Q: The target is a pyrin domain-containing protein from Cyprinoidei: MGIFSLILLVNSLKELLEAELKEFQWHLQKDHECISKSDMEKQNRVKTVDKIMACFRPEEAVKITVDILRKMNQNNLAEQLENKHKKGNV

The starting nanobody, numbered sequentially rather than by an antibody scheme, is: EVQLVESGGRLVRTGGSLRLSCAASGFTDSIYVIGWFRQAPGKEREVVAAIYASDGSTWHADFVKGRFTISRDNAKNTVYLQMNSLKPEDTAVYYCAAIAVVLIGGDPEFKNYWGQGTQVTVSS

The predicted pose of the binder on its target:
């Protein structure tokens, strides 16, 4: 279990507004076959994190999250997440 | 709500050992992740070790692997951090922290809880 990756994902998704969460979820289901459109329909942050951790290895889960945040122009969040992952910080 | 109270911090010599305790109370069934963080003066708060509530799996930061061990006593809602082979750089305030899932307007949301901290000082 990648608890460190889980903590990073939780902290990142908490920073998203509701509309931004929906955009994140759209990219997630569009880019990854393990996650369907129905998986993300009207889903909350907790279920979103649970689905990511179920579908991907912990280190990939962080990289996927960084990639999506950059596609959303959430560059500050993406940089913070990437730096914390490299340093082992939260 | 969840309340976290740390205890056990004190002065120890380099190479010594210490066990920290974190008593959790309140709505503890909502805990998703619980663990230990630390903050040394002038440094950012960093995660030391954590436990995932659902399966009890643990994680330890690289800087403490082989020296620190996190454990949980579910019957007492208590989390421990056993610290061995202590070094001066382990000097910090150690915080117990939890991520819980709470209902806000019927929707599950993450909420963070922090203890007040316990000082660990490792002398040369």
């Amino acid at each position: 279990m990648g608890i460190f990756s889980l903590i990073l994902l939780v902290n990142s998704l908490k920073e998203l507004l509701e509309a931004e969460l929906k955009e994140f979820q759209w990219h997630l289901q569009k880019d990854h076959e393990c996650i369907s459109k129905s998986d993300m329909e009207k889903q909350n942050r907790v279920k979103t994190v649970d689905k990511i951790m179920a579908c991907f290895r912990p280190e990939e889960a962080v990289k996927i999250t960084v990639d999506i945040l950059r596609k959303m122009n959430q560059n500050n969040l993406a940089e913070q997440l990437e730096n914390k992952h490299k340093k082992g910080n939260v | 709500e969840v309340q976290l109270v740390e205890s056990g911090g004190r002065l120890v010599r380099t190479g010594g050992s210490l066990r920290l305790s974190c008593a959790a109370s309140g709505f503890t069934d909502s805990i998703y992740v619980i663990g230990w963080f630390r903050q040394a003066p002038g440094k950012e708060r960093e995660v030391v070790a954590a436990i995932y509530a659902s399966d009890g799996s643990t994680w330890h930061a690289d800087f403490v692997k082989g020296r620190f061990t996190i454990s949980r006593d579910n019957a007492k809602n208590t989390v421990y951090l056993q610290m061995n082979s202590l070094k001066p750089e382990d000097t910090a305030v150690y915080y117990c922290a939890a991520i819980a899932v709470v209902l806000i307007g019927g929707d599950p949301e993450f909420k963070n809880y922090w203890g007040q901290g316990t000082q660990v000082t490792v002398s040369s």

A: Every structure here is computed, and every change in binding reflects how a prediction model rates that variant's interface, not a measurement.

Q: What does I99->Y + F110->E do to the binder?

A: Predicted affinity is far lower. In the starting CDR3, I99 rests against target I7 and V10, while F110 sits among target V10, K14, R45, V46 and V49. The candidate has no reliable placement. A charge in that largely nonpolar patch is probably costly, though the bulkier Y99 may contribute.

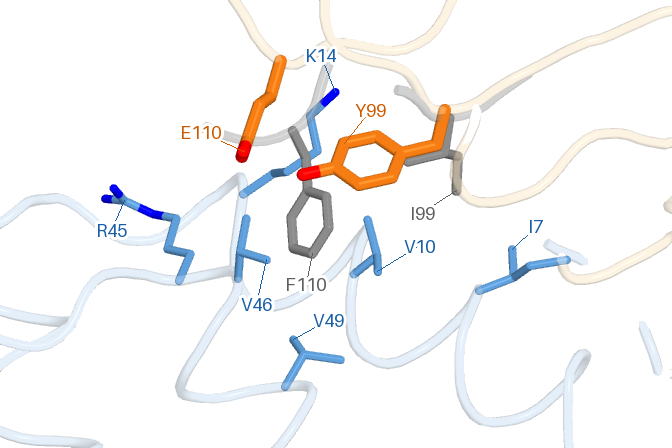
Binder I99->Y + F110->E is overlaid on the earlier pose near target I7, V10, K14, R45, V46 and V49, with old side chains gray, new ones orange and target residues blue. In every panel, a dashed line is a polar contact in that particular model; only those that persist from model to model count as bonds in the text.

Q: How about W59->A + V101->G?

A: It ranks worse. W59 in CDR2 covers target I3 and F4, and V101 in CDR3 meets target V46. Both substitutions remove nonpolar surface, a plausible cause, but the new binding mode is uncertain and their effects cannot be separated.

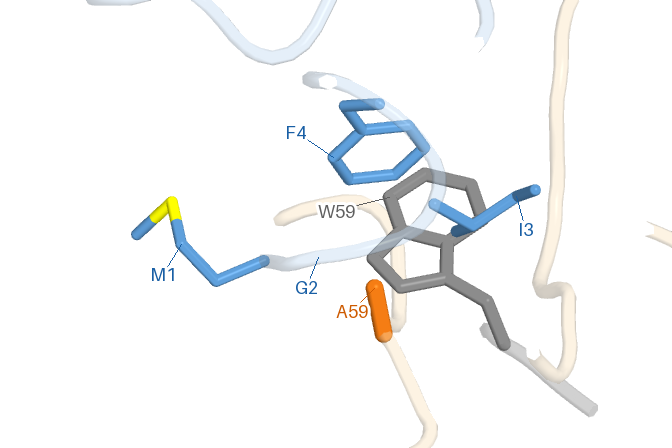
Binder W59->A is shown beside target M1, I3 and F4.

Q: And D29->S?

A: The calculation disfavors it. D29 in CDR1 has no consistent target partner, and the model cannot place the candidate with confidence, so the contacts do not explain the loss.

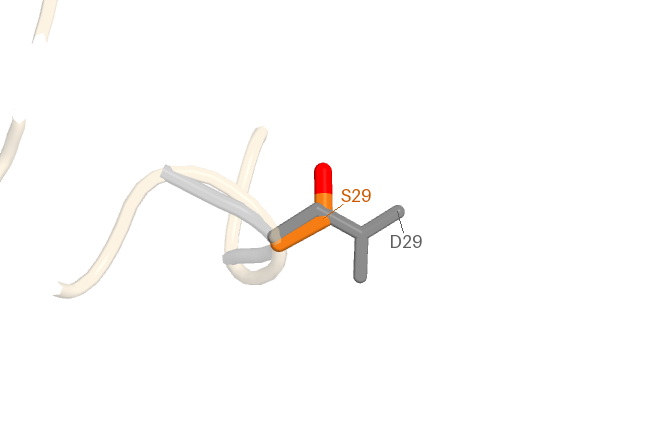
Binder D29->S is overlaid on the earlier pose, with no target residue near enough to draw.

Q: What happens with F110->Y?

A: It is predicted to be very harmful. The phenylalanine ring lies against target V10, V46 and V49, along with K14 and R45. Tyrosine adds only a hydroxyl, yet no dependable complex emerges, suggesting that this site lacks room or a polar partner for it.

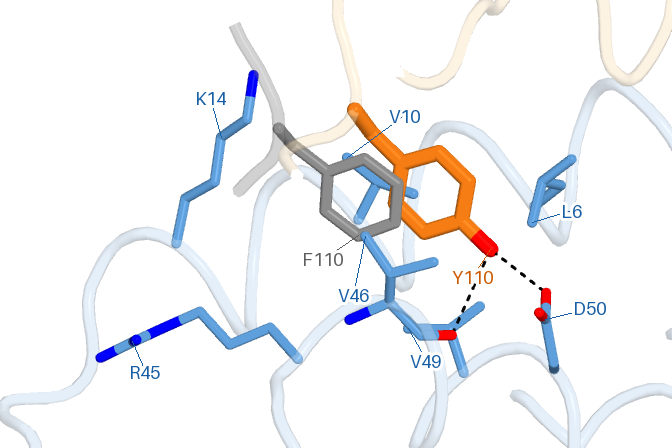
Binder F110->Y appears among target V10, K14, R45, V46 and V49.

Q: What about T28->I + P108->W + K111->L?

A: By the model, this candidate is much less likely to bind. In CDR3, P108 leans on target N44 and K111 grazes target K14, while T28 in CDR1 makes no lasting contact. The new contacts are unresolved. Swapping a compact, rigid proline for tryptophan could distort the loop, but no substitution is isolated here.

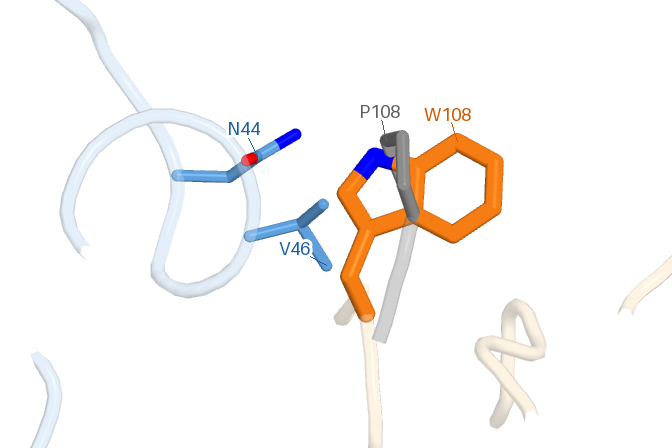
Binder P108->W is drawn with target N44 and V46.

Q: How does V33->I fare?

A: Predicted affinity is higher, and this candidate replaces the starting design as the template, the best so far and the base for further substitutions. V33 in CDR1 touches target I7, whereas isoleucine also reaches target L6. The extra carbon seems to fit this nonpolar helix face.

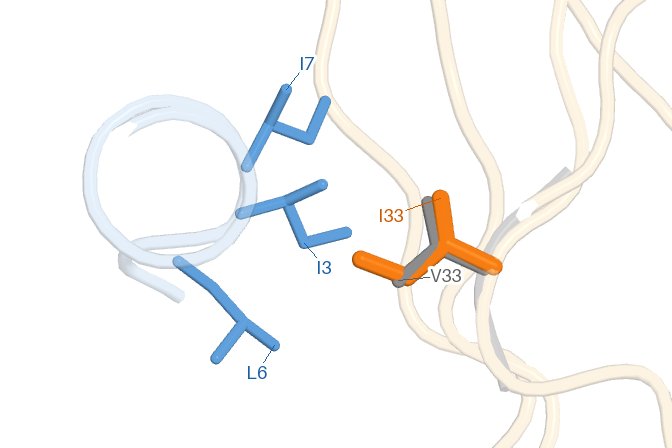
Binder V33->I is shown against target I3, L6 and I7.

Q: What comes of T28->I + T58->I?

A: The pair ranks better, and both join the template. Position 28 in CDR1 still has no regular target contact, and position 58 in CDR2 only brushes target I3, before and after. The contacts offer no clear reason for the gain.

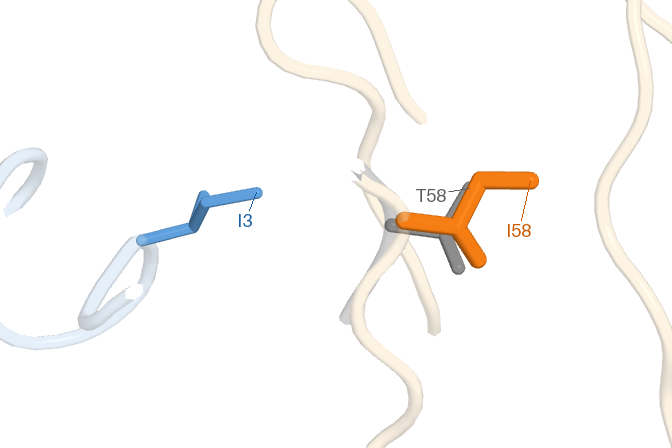
Binder T58->I appears near target I3.

Q: And Y32->R + L103->E?

A: This is favored by the calculation and becomes the template. Y32 in CDR1 lies against target L6 and hydrogen-bonds to target D50. Arginine trades these for a salt bridge to D50, whose negative charge suits it. Position 103 in CDR3 has no stable partner either way. Elsewhere, binder D107 is no longer close to the like-charged target E18, and binder E109 stops resting on target R45. The new bridge is a plausible contributor, though it is not tested alone.

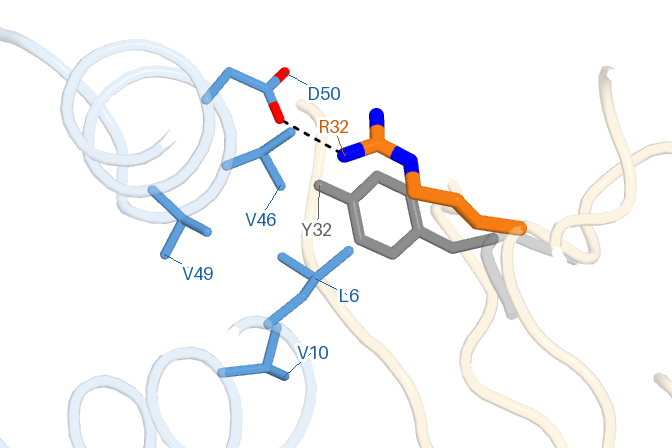
Binder Y32->R is shown with target L6, V10, V46, V49 and D50.

Q: What does P108->D do?

A: It is predicted to be harmless, with no gain, so the template keeps proline. P108 now touches target N44 and V46. Aspartate retains only V46, but neighboring binder D107 picks up packing and a hydrogen bond with target N44, which may compensate.

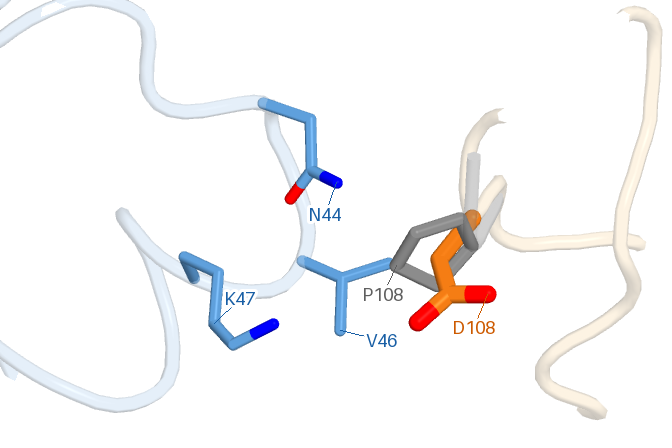
Binder P108->D is drawn beside target N44, V46 and K47.

Q: How about D29->S + Y52->K?

A: It ranks about level with the template and is not kept. Y52 in CDR2 contacts target I3 and L6, while lysine reaches only I3. Binder position 29 remains unengaged, and a backbone hydrogen bond between binder R45 and target V90 disappears. The aromatic ring at 52 appears dispensable.

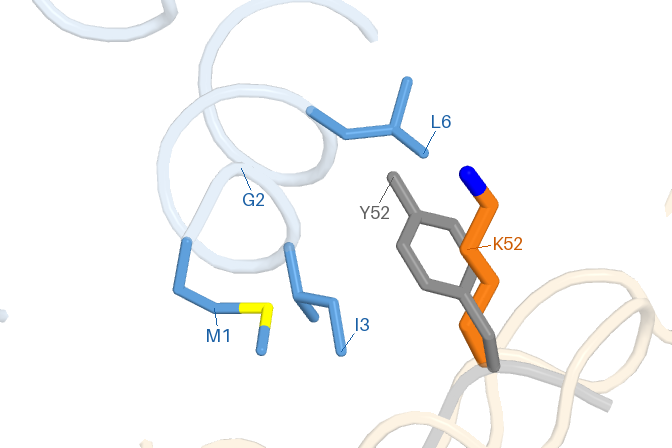
Binder Y52->K appears with target M1, I3 and L6.

Q: What is the result for I33->W + I51->L?

A: Predicted affinity is much lower. In the template, I33 spans target I3, L6 and I7, but tryptophan holds only I7. Position 51 in CDR2 skims target I3 with either side chain. Hydrogen bonds from binder R45 to target V90 and from binder N112 to target N11 also go. The large ring may shift the binder, although L51 could share the blame.

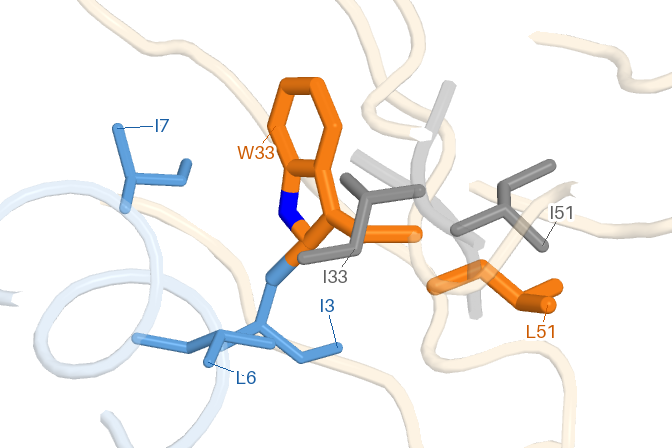
Binder I33->W + I51->L is shown near target I3, L6 and I7.

Q: And A50->I + K111->G?

A: The candidate ranks far worse. In CDR2, A50 hardly reaches target I3, whereas isoleucine presses on I3 and I7. However, binder W59 loses target I3 and F4, and binder R45 loses its backbone bond to target V90. Binder position 111 stays at the fringe of target K14. The added bulk may displace W59, or glycine may loosen CDR3. A local gain in contact can come with losses next door.

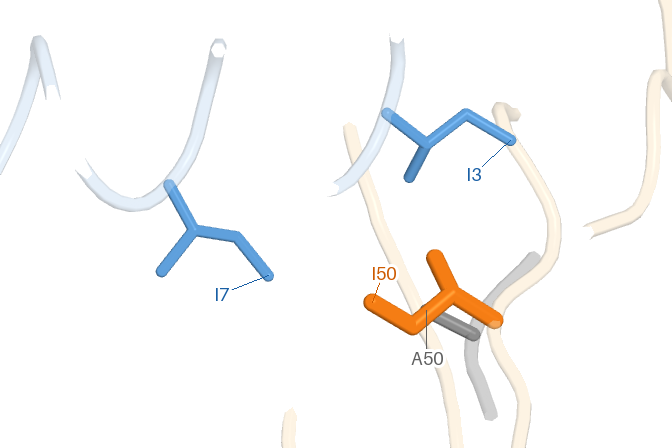
Binder A50->I is drawn against target I3 and I7.

Q: What about Y52->S + N112->D?

A: Predicted affinity is essentially unchanged, and the template stands. Serine keeps tyrosine's contact with target I3 but not L6. In CDR3, position 112 exchanges a hydrogen bond to target N11 for a salt bridge to target K14. Binder F110 loses touch with that lysine, and the backbone bond from binder R45 to target V90 is lost. Gains and losses may cancel.

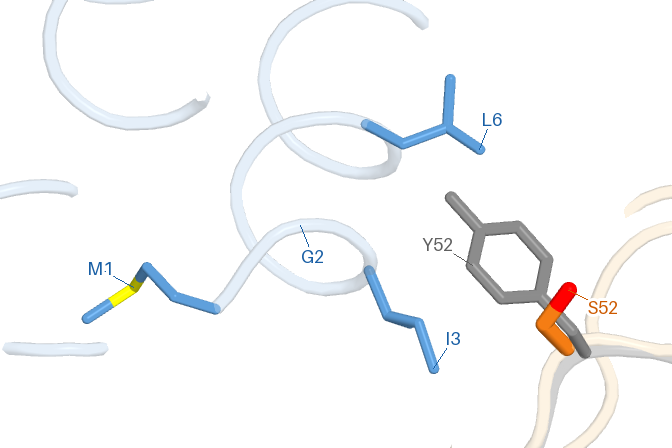
Binder Y52->S appears beside target M1, I3 and L6.

Q: How does I33->W + N112->V do?

A: It is strongly disfavored by the calculation. The template's I33 covers target I3, L6 and I7, and its N112 makes a hydrogen bond to target N11 that a valine side chain cannot. The candidate's placement is unreliable. Both candidates with W33 fare badly, which suggests excess bulk, though neither tests it alone.

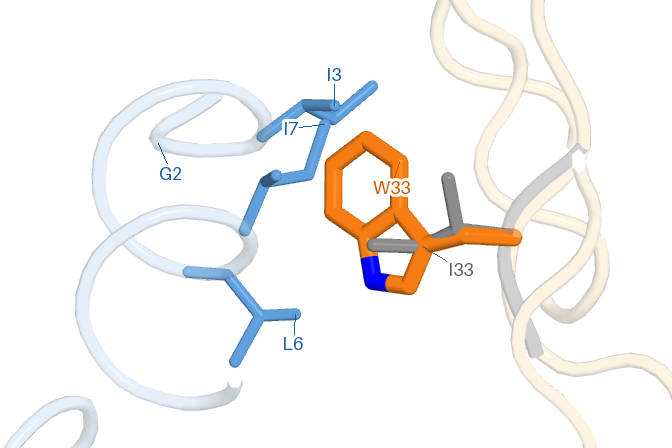
Binder I33->W is overlaid on the earlier pose near target I3, L6 and I7.

Q: What happens with Y52->R + E103->L + E109->D?

A: The model finds it more likely to bind, so all three enter the template. In CDR3, E109 only grazes target V46, while the shorter aspartate lies against target R45 and forms a salt bridge with it. R52 keeps target I3 but gives up L6, and position 103, leucine again, still has no consistent partner. The binder's own R45 loses its backbone bond to target V90. The new charge pair may explain the gain, but the credit cannot be divided.

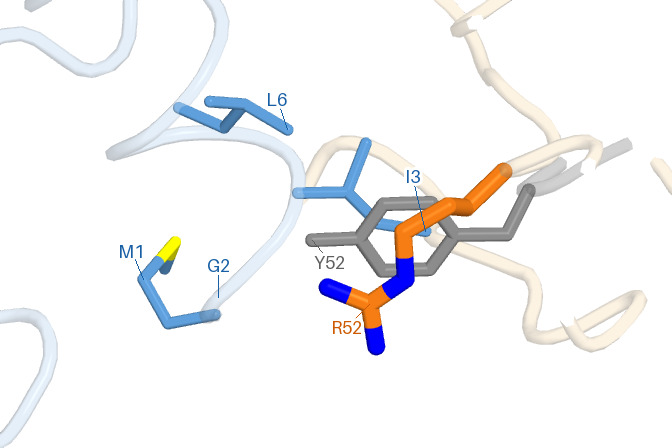
Binder Y52->R is shown with target M1, I3 and L6.

Q: And I99->L + D109->R + F110->Y?

A: This ranks far below the template, with no trustworthy binding geometry. It reshapes the side chain against target I7 and V10, puts a positive charge where aspartate pairs with target R45, and adds a hydroxyl near target V10, V46 and V49. F110->Y alone is very harmful in the earlier prediction, so it might suffice here.

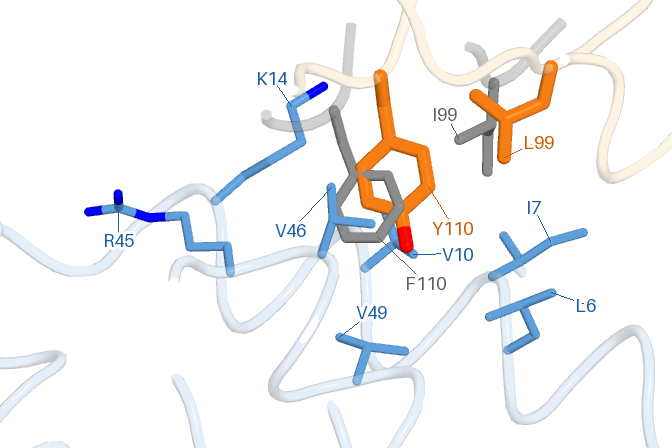
Binder I99->L + F110->Y appears among target I7, V10, K14, R45, V46 and V49.

Q: What does R32->K + I51->V + F110->P give?

A: Predicted affinity falls sharply, and the model settles on no clear complex. Lysine retains the charge that R32 offers target D50, and I51 has only a marginal contact with target I3. Proline removes the aromatic ring from target V10, K14, R45, V46 and V49 and constrains the backbone, making it the likeliest cause, though unproven.

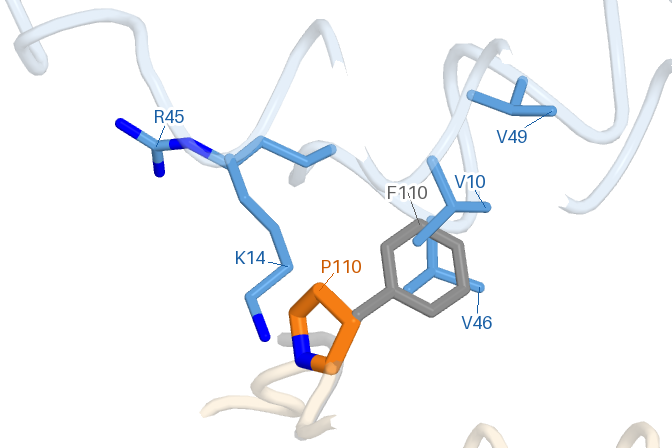
Binder F110->P is drawn with target V10, K14, R45, V46 and V49.

Q: How about I33->V?

A: The reversal is predicted to be neutral, and the template retains isoleucine. Valine touches only target I7, where isoleucine covers I3, L6 and I7. The earlier advantage of that reach apparently depends on the rest of the binder.

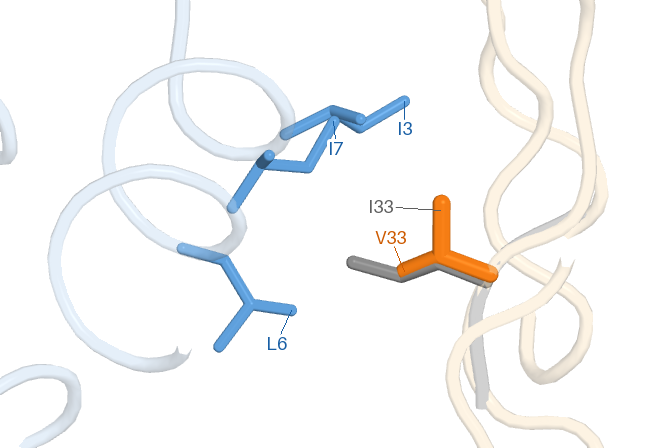
Binder I33->V is shown against target I3, L6 and I7.

Q: Which design is best overall?

A: The template carrying T28->I + Y32->R + V33->I + Y52->R + T58->I + E109->D ranks far better than the start and has a confidently predicted interface. Its sequence is: EVQLVESGGRLVRTGGSLRLSCAASGFIDSIRIIGWFRQAPGKEREVVAAIRASDGSIWHADFVKGRFTISRDNAKNTVYLQMNSLKPEDTAVYYCAAIAVVLIGGDPDFKNYWGQGTQVTVSS

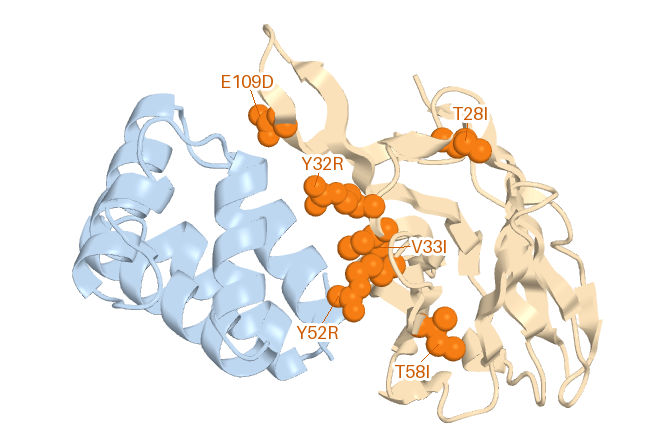
The whole final complex shows the target in pale blue and the binder in pale orange, with side chains that differ from the start as orange spheres.

Q: What does this target want from a binder?

A: The predictions favor a closely fitted nonpolar core on the target's helices. Binder F110 sits among target V10, K14, R45, V46 and V49, and every candidate replacing it ranks far worse. Around it, binder I99 covers target I7 and V10, V101 meets target V46, and W59 covers target M1, I3 and F4. Binder position 33 suits isoleucine or valine beside target I7. Framework F37 and V47 contact target V90, though neither is varied.

Around that core, the favored designs offer complementary charges: arginine at 32 for target D50 and aspartate at 109 for target R45, each introduced alongside other substitutions. A polar residue at binder 112 can engage target N11 or K14. Binder 52 accepts varied side chains, and 108 takes proline or aspartate.

The predictions argue most directly against altering F110, even by a hydroxyl. With less certainty, since the evidence comes from combined substitutions, they also disfavor tryptophan at binder 33 or 108, added bulk at 50, a positive charge at 109, and stripping the side chains from W59 and V101.